The target was an NlpC/P60 domain-containing protein.

Target sequence: MTTSESVIACAKSWLGTPYLHQAAAKDIGCDCLGLILGVGRELGVALPRTVPAYSANWRDPHSGGELERMADRYLIRQAPGKAHPGDILLFRMRRDLPAKHCAILIAPTQMIHAQEGVGTIQLTFDTPWQRRLVARYNFPN

Starting binder sequence: MSEAERLERKFAEARRLRREFNRRNAEAYFEMLAKGVSFEAIQEFLAEETRKLEREIRRVLRQ

The two are predicted to dock like this:
Amino acid sequence: MTTSESVIACAKSWLGTPYLHQAAAKDIGCDCLGLILGVGRELGVALPRTVPAYSANWRDPHSGGELERMADRYLIRQAPGKAHPGDILLFRMRRDLPAKHCAILIAPTQMIHAQEGVGTIQLTFDTPWQRRLVARYNFPN
Amino acid sequence: MSEAERLERKFAEARRLRREFNRRNAEAYFEMLAKGVSFEAIQEFLAEETRKLEREIRRVLRQ
Repeated sequence: MTTSESVIACAKSWLGTPYLHQAAAKDIGCDCLGLILGVGRELGVALPRTVPAYSANWRDPHSGGELERMADRYLIRQAPGKAHPGDILLFRMRRDLPAKHCAILIAPTQMIHAQEGVGTIQLTFDTPWQRRLVARYNFPN
Repeated sequence: MSEAERLERKFAEARRLRREFNRRNAEAYFEMLAKGVSFEAIQEFLAEETRKLEREIRRVLRQ
């Protein structure tokens, strides 16, 4: 059973995991999707075992909407509205490109994500990120 | 030293380098946020740092 509290606690336990493309290994390496997969697995959610190949370059117009398609397949898409702690956030870096980034909201204005070049960090879910929000999801039970 | 031991040392060094790069970049990232650097400029900085790390990793693994 996943709850907002369990998702938030689990996400916090991933803080400090280095960024590594196509990885989902706590304390060793993860990318943005790998963080979501890792948290979900710790909570017993039925998710893909490996991070699928996808281009991390958000400027690449030829890379499709694989991240959103996977989120729609494996997670519960929320109705439009305000984000709530425990939500999985999906971002588009530009309006004309597919969504290629994601995070976990842990407080009304705080999120955790694995940032390329930086690793798994907590930061403010502020206006630049809010404007890029495409969709919100929850883990299934 | 065996070839396997040599490879393990290279991978361990690469992991250490990645962790150190990520740590330093996190500090710079938060500093830029506090200074009001634009979202786009921050993303460009991180992309360049990632390219630098990739080059250093290749050098380490090639030695």

All structures, and the outcomes judged from their interfaces, were computed rather than measured.

## Mutant 1

Binding with Arg18Val and Asn22Val was predicted to worsen greatly, so the starting design remained the template, the best design so far. In the binder's first helix, Arg18 had rested against target Leu20, while Asn22 touched target Val118 and hydrogen-bonded to the backbone of Tyr19 and Gly119. The mutant could not be placed reliably. Valine's side chain is short and cannot form hydrogen bonds, so either mutation could have been responsible.

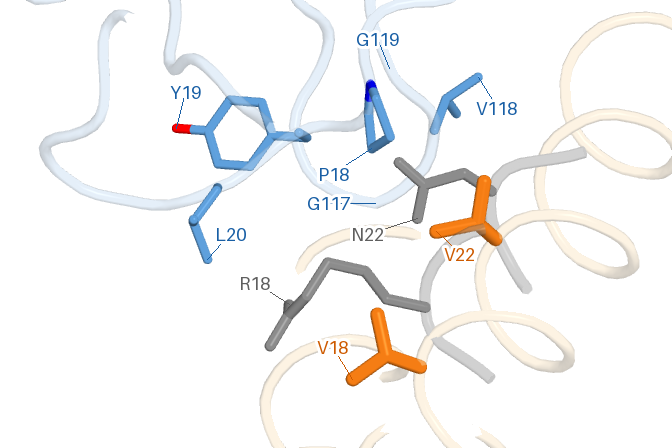
Arg18Val and Asn22Val near target Pro18 to Leu20 and Gly117 to Gly119, with old side chains gray, new ones orange and target residues blue. These views use one predicted model apiece and draw its polar contacts as dashes; the text counts only contacts that most of the models share.

## Mutant 2

The Gln43Tyr change seemed to hurt predicted binding badly. Gln43, in the binder's second helix, had lain against target Met93 and hydrogen-bonded to target Gln115. Tyrosine gave no dependable complex, perhaps because its rigid ring could not reproduce that polar contact.

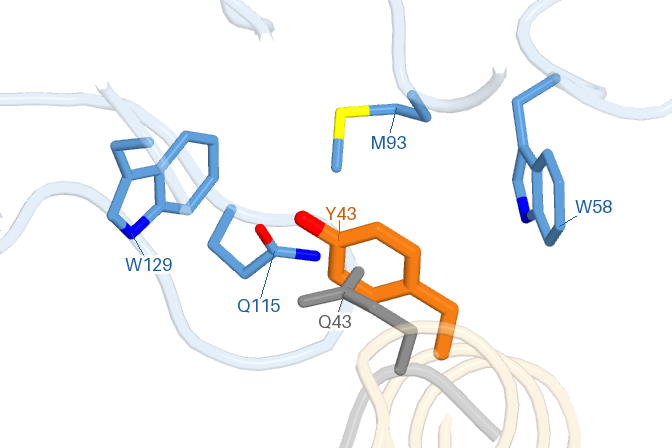
Gln43Tyr among target Trp58, Met93, Gln115 and Trp129.

## Mutant 3

With Phe39Trp applied, modelled binding was sharply reduced. Binder Phe39, in the second helix, had nestled among target Met93, Pro128, Trp129 and Arg132. The mutant's placement was uncertain, suggesting that this largely nonpolar site did not accommodate a larger ring.

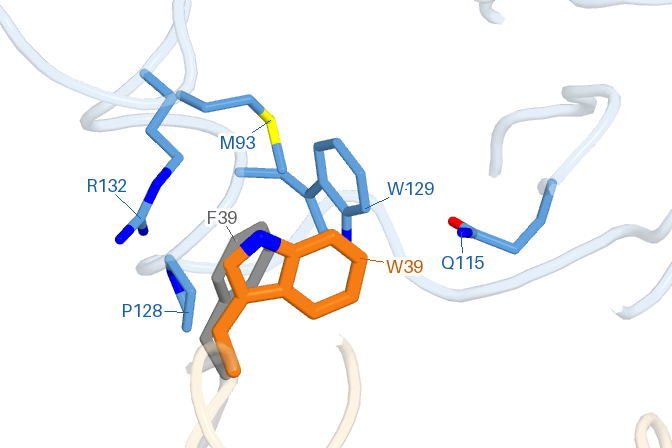
Phe39Trp overlaid on the template's pose, near target Met93, Pro128, Trp129 and Arg132.

## Mutant 4

Binding with Leu46Tyr was computed to be far worse. Leu46, in the binder's second helix, had packed against target Gln115 and Val118. No convincing arrangement emerged with tyrosine, which may have been too bulky and stiff for the space.

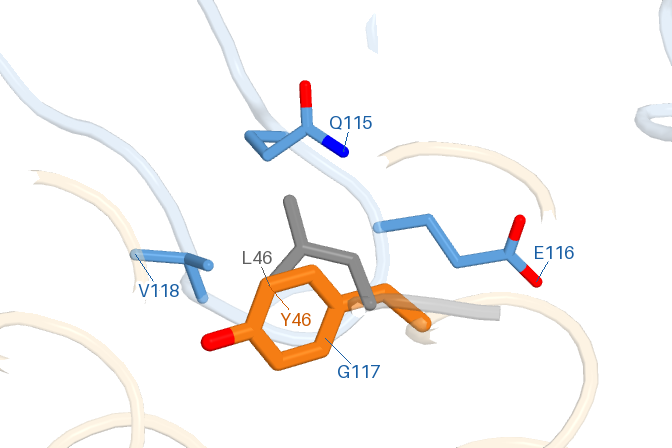
Leu46Tyr beside target Gln115 to Val118.

## Mutant 5

The Phe39Asp change appeared very damaging in the prediction. The binder lost the ring that had met target Met93, Pro128, Trp129 and Arg132, and its position became unclear. Any attraction between aspartate and the arginine probably could not replace the nonpolar packing.

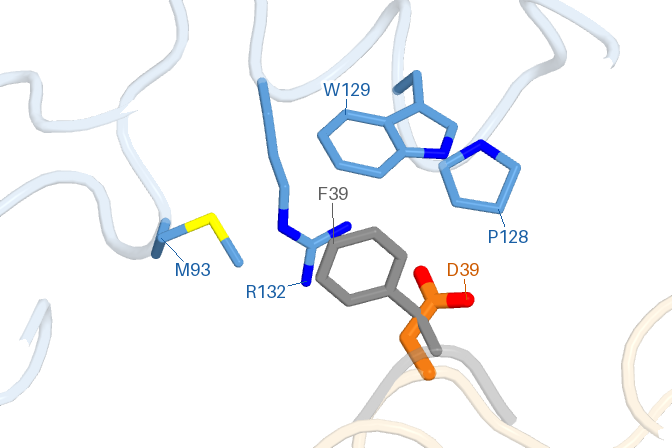
Phe39Asp overlaid on the template's pose, near target Met93, Pro128, Trp129 and Arg132.

## Mutant 6

With Asn25Lys and Glu44Ala applied, expected binding fell steeply. Binder Asn25, in the first helix, had hydrogen-bonded to the backbone of target Gly117, and binder Glu44, in the second, had formed a salt bridge with target Arg59. Either loss might explain why no reliable complex was found.

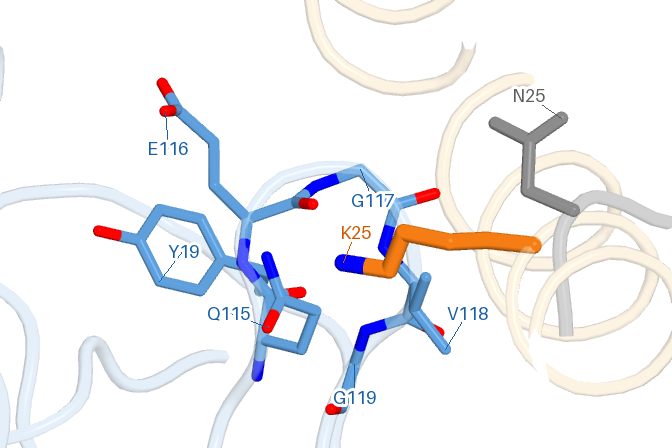
Asn25Lys overlaid on the template's pose, near target Tyr19 and Gln115 to Gly119.

## Mutant 7

Binding with Tyr29Asp was predicted to weaken severely. Tyr29, in the binder's first helix, had covered target Val118, Ile121 and Leu123. The mutant had no well-defined placement, plausibly because a small, charged carboxylate was a poor partner for this hydrophobic patch.

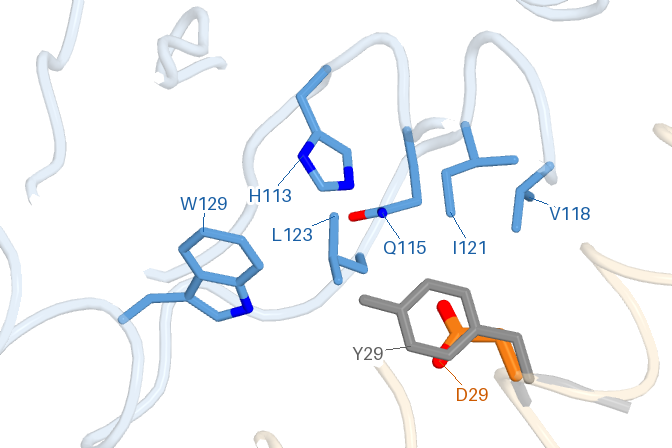
Tyr29Asp overlaid on the template's pose, near target Val118, Ile121 and Leu123.

## Mutant 8

The Gln43Met change seemed to hurt modelled binding greatly, leaving the complex unresolved. Methionine could in principle have packed against target Met93, but lacked the amide that bonded to target Gln115. As with tyrosine, the result suggested a need for that particular polar group.

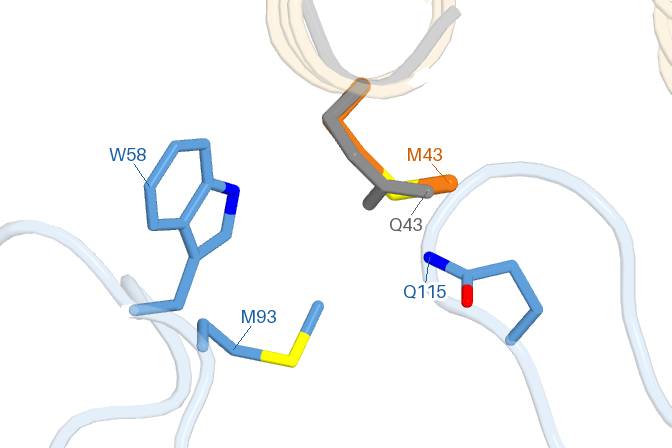
Gln43Met beside target Trp58, Met93 and Gln115.

## Mutant 9

With Lys10Asn and Glu44Asp applied, predicted binding was enhanced, and both entered the template. Binder position 10, in the first helix, made no lasting target contact before or after. Binder Asp44 kept the salt bridge to target Arg59 and added a hydrogen bond to target Trp58. Nearby, binder Glu40 exchanged its salt bridge with target Arg132 for one with Arg59 and settled against target Trp58 and Arg94, while binder Asn22 lost its bond to target Gly119. The shorter acid may have organized this charged region better, although neither mutation was tested alone.

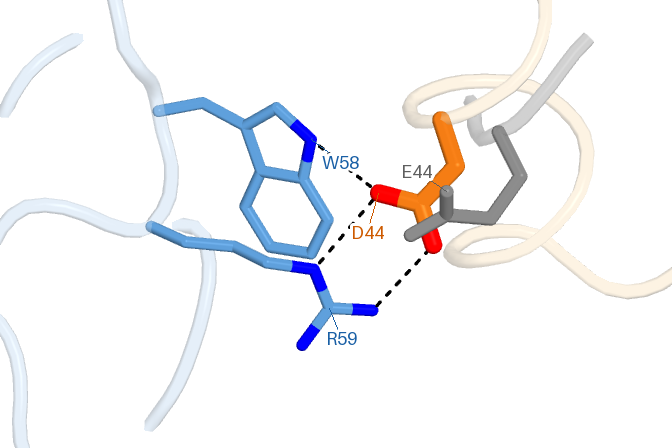
Glu44Asp beside target Trp58 and Arg59.

## Mutant 10

Binding with Tyr29Thr and Thr50Arg was computed to fall far below the new template's. Binder Tyr29 had covered target Val118, Ile121 and Leu123, while Thr50, in the binder's second helix, had touched target Glu116 and hydrogen-bonded to the backbone of Gly117. No trustworthy complex resulted. Lost hydrophobic cover, crowding by arginine, or both could have been the cause.

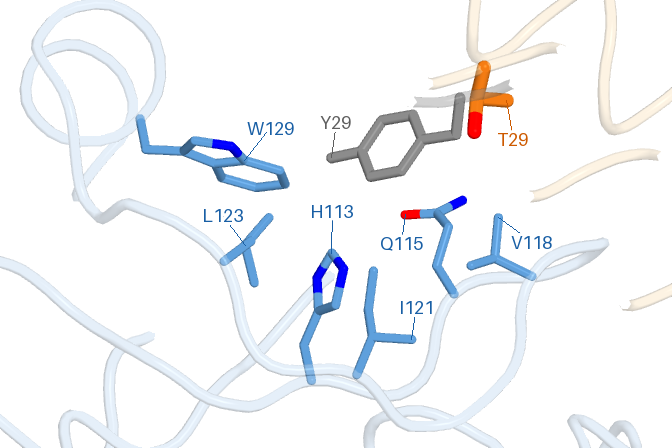
Tyr29Thr near target Val118, Ile121 and Leu123.

## Mutant 11

The Leu46Met change seemed to help predicted binding and was carried forward. Leucine had touched target Gln115 and Val118, whereas methionine touched Gly117 and Val118. Binder Arg15 now reached target Ile28, binder Tyr29 met target Gln115, and binder Asn22 regained its bond to the backbone of target Gly119. A flexible, unbranched chain perhaps let the surfaces fit more closely than leucine or tyrosine had allowed.

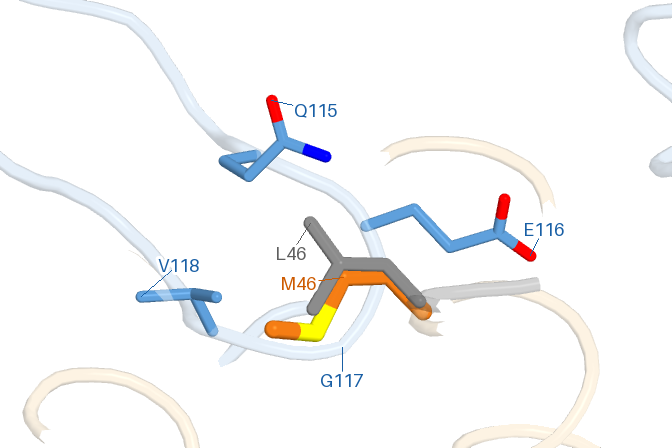
Leu46Met beside target Gln115 to Val118.

## Mutant 12

With Arg16Gln applied, modelled binding was roughly maintained, and the template was left unchanged. Neither side chain at this position in the binder's first helix engaged the target consistently. The bond from binder Asn22 to target Gly119 disappeared at little apparent cost.

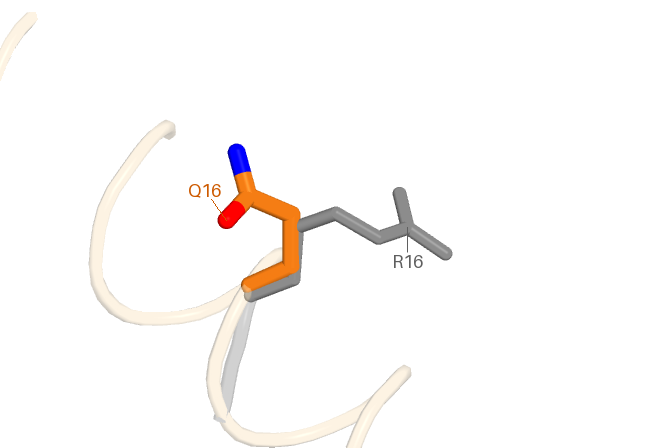
Arg16Gln, with no target residue close enough to be drawn.

## Mutant 13

Binding with Phe39Tyr and Gln43Glu was predicted to worsen drastically. Binder Phe39 had contacted target Met93, Trp129 and Arg132, while binder Gln43 touched target Trp58 and Met93 and hydrogen-bonded to Gln115. Despite similar side-chain shapes, the mutant could not be positioned with confidence. Burying a new hydroxyl or a new charge may have been costly, but their effects were not separated.

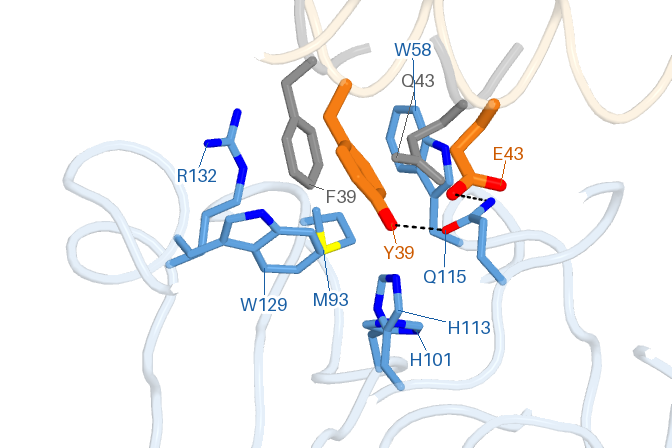
Phe39Tyr and Gln43Glu among target Trp58, Met93, Gln115, Trp129 and Arg132.

## Mutant 14

The Arg18Tyr change appeared to hurt computed binding severely. Binder Arg18 had lain across target Pro18 and Leu20. Tyrosine kept the first contact and hydrogen-bonded to the backbone of target Tyr19, but left Leu20. Binder Arg15 also parted from target Ile28, and binder Arg19 and Asn22 from target Pro18. The lost packing probably outweighed the new bond.

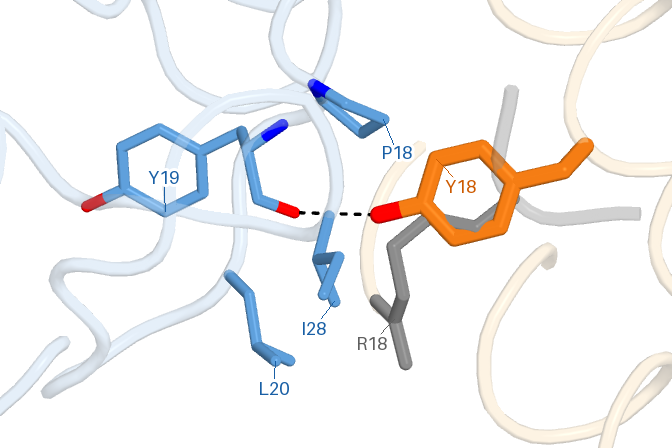
Arg18Tyr near target Pro18, Tyr19, Leu20 and Ile28.

## Mutant 15

With Glu54Pro applied, expected binding was greatly reduced. Binder Glu54 had only grazed target Leu20, and proline made no persistent contact. Binder Asn25 gained packing against target Gly117, while binder Asn22 lost its bond to target Gly119. These small shifts did not explain the result; proline may instead have disturbed the second helix.

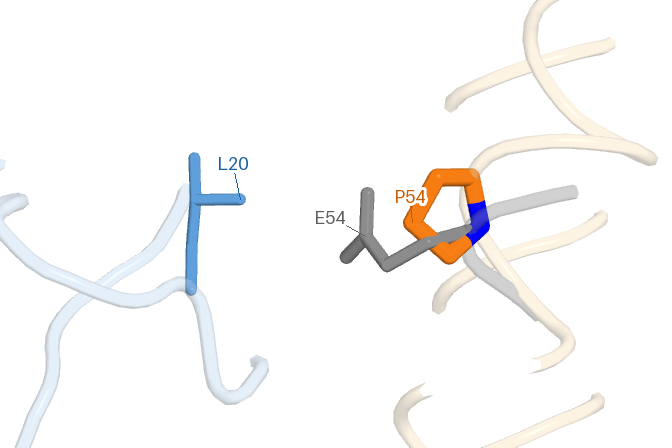
Glu54Pro near target Leu20.

## Mutant 16

Binding with Thr50Asn was predicted to improve, and the mutation joined the template. Binder Asn50 stayed against target Glu116 and packed against Gly117, where threonine had made a backbone hydrogen bond. Binder Asn25 gained contact with target Val118, and binder Met46 withdrew from target Gly117. The compact amide may have suited this loop better, though the contacts offered no clear reason.

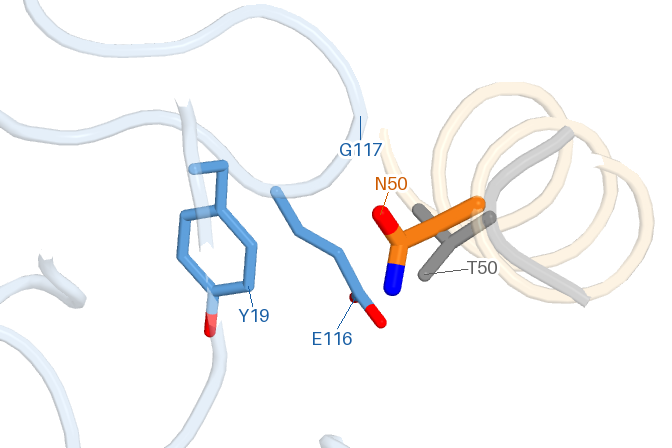
Thr50Asn beside target Tyr19, Glu116 and Gly117.

## Mutant 17

The Glu40Trp change seemed to do great harm to modelled binding. In the binder's second helix, Glu40 had rested against target Trp58 and Arg94 and formed salt bridges with Arg59 and Arg94. Tryptophan left the binding geometry uncertain, plausibly because it added bulk and removed the charge that matched both arginines.

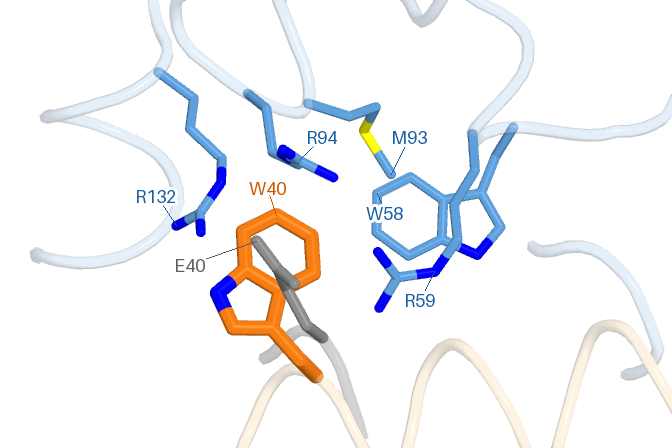
Glu40Trp overlaid on the template's pose, near target Trp58, Arg59 and Arg94.

## Mutant 18

With Arg15Lys and Glu54Asp applied, predicted binding was reduced, and neither was kept. Arg15, in the binder's first helix, had packed against target Ile28, which lysine only brushed. Binder Asp54 lost glutamate's faint contact with target Leu20. Shorter reach at either position could have contributed.

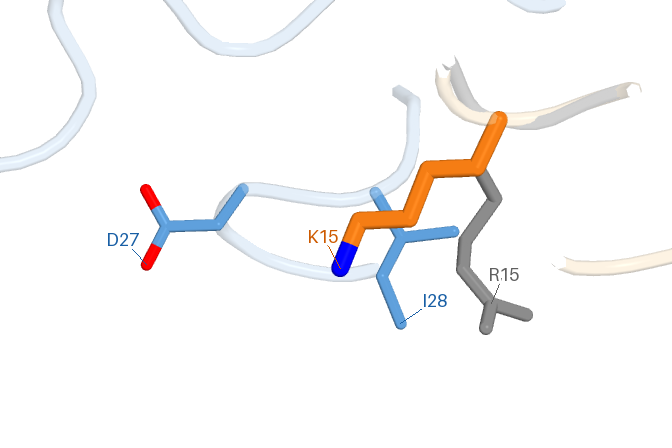
Arg15Lys beside target Asp27 and Ile28.

## The final design

Mutant 16, carrying Lys10Asn, Glu44Asp, Leu46Met and Thr50Asn, was the best overall. It was predicted to bind far better than the starting design, through a confidently modelled interface.

Final binder sequence: MSEAERLERNFAEARRLRREFNRRNAEAYFEMLAKGVSFEAIQDFMAEENRKLEREIRRVLRQ

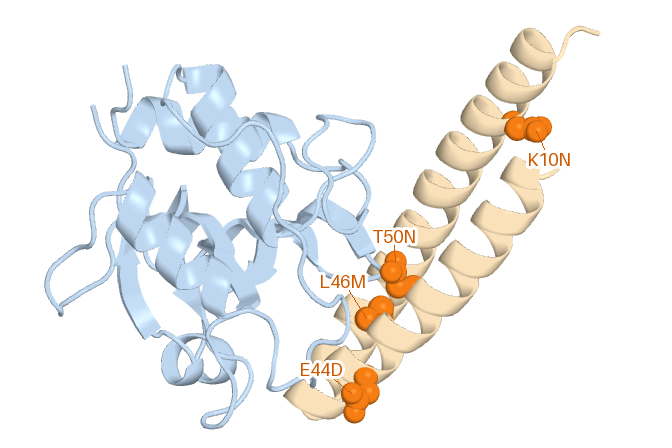
The final complex, with the target pale blue, the binder pale orange and the side chains that differ from the start as orange spheres.

## What the predictions favored

Along the binder's first helix, the predictions favored long side chains such as Arg15 against target Ile28 and Arg18 against target Pro18 and Leu20. The small amides of binder Asn22 and Asn25 supplied hydrogen bonds to the target backbone at Tyr19 and Gly117. The aromatic rings of binder Tyr29 and Phe30 covered target Ile121 and Leu123, although Phe30 was never varied.

Along the binder's second helix, they favored phenylalanine at 39 against target Met93 and Trp129, and glutamine at 43 for its bond to target Gln115. The preferred acids were glutamate at 40 and aspartate at 44, facing target Trp58, Arg59 and Arg94. Flexible methionine at 46 and compact asparagine at 50 suited the target's Glu116 to Val118 segment.

The predictions argued against new or larger rings at binder positions 18, 39, 40, 43 and 46, aspartate in place of the rings at 29 and 39, loss of the amide at 43, and proline at 54. Every predicted gain came from modest changes in length or shape that preserved each interface residue's acidic, polar or hydrophobic character.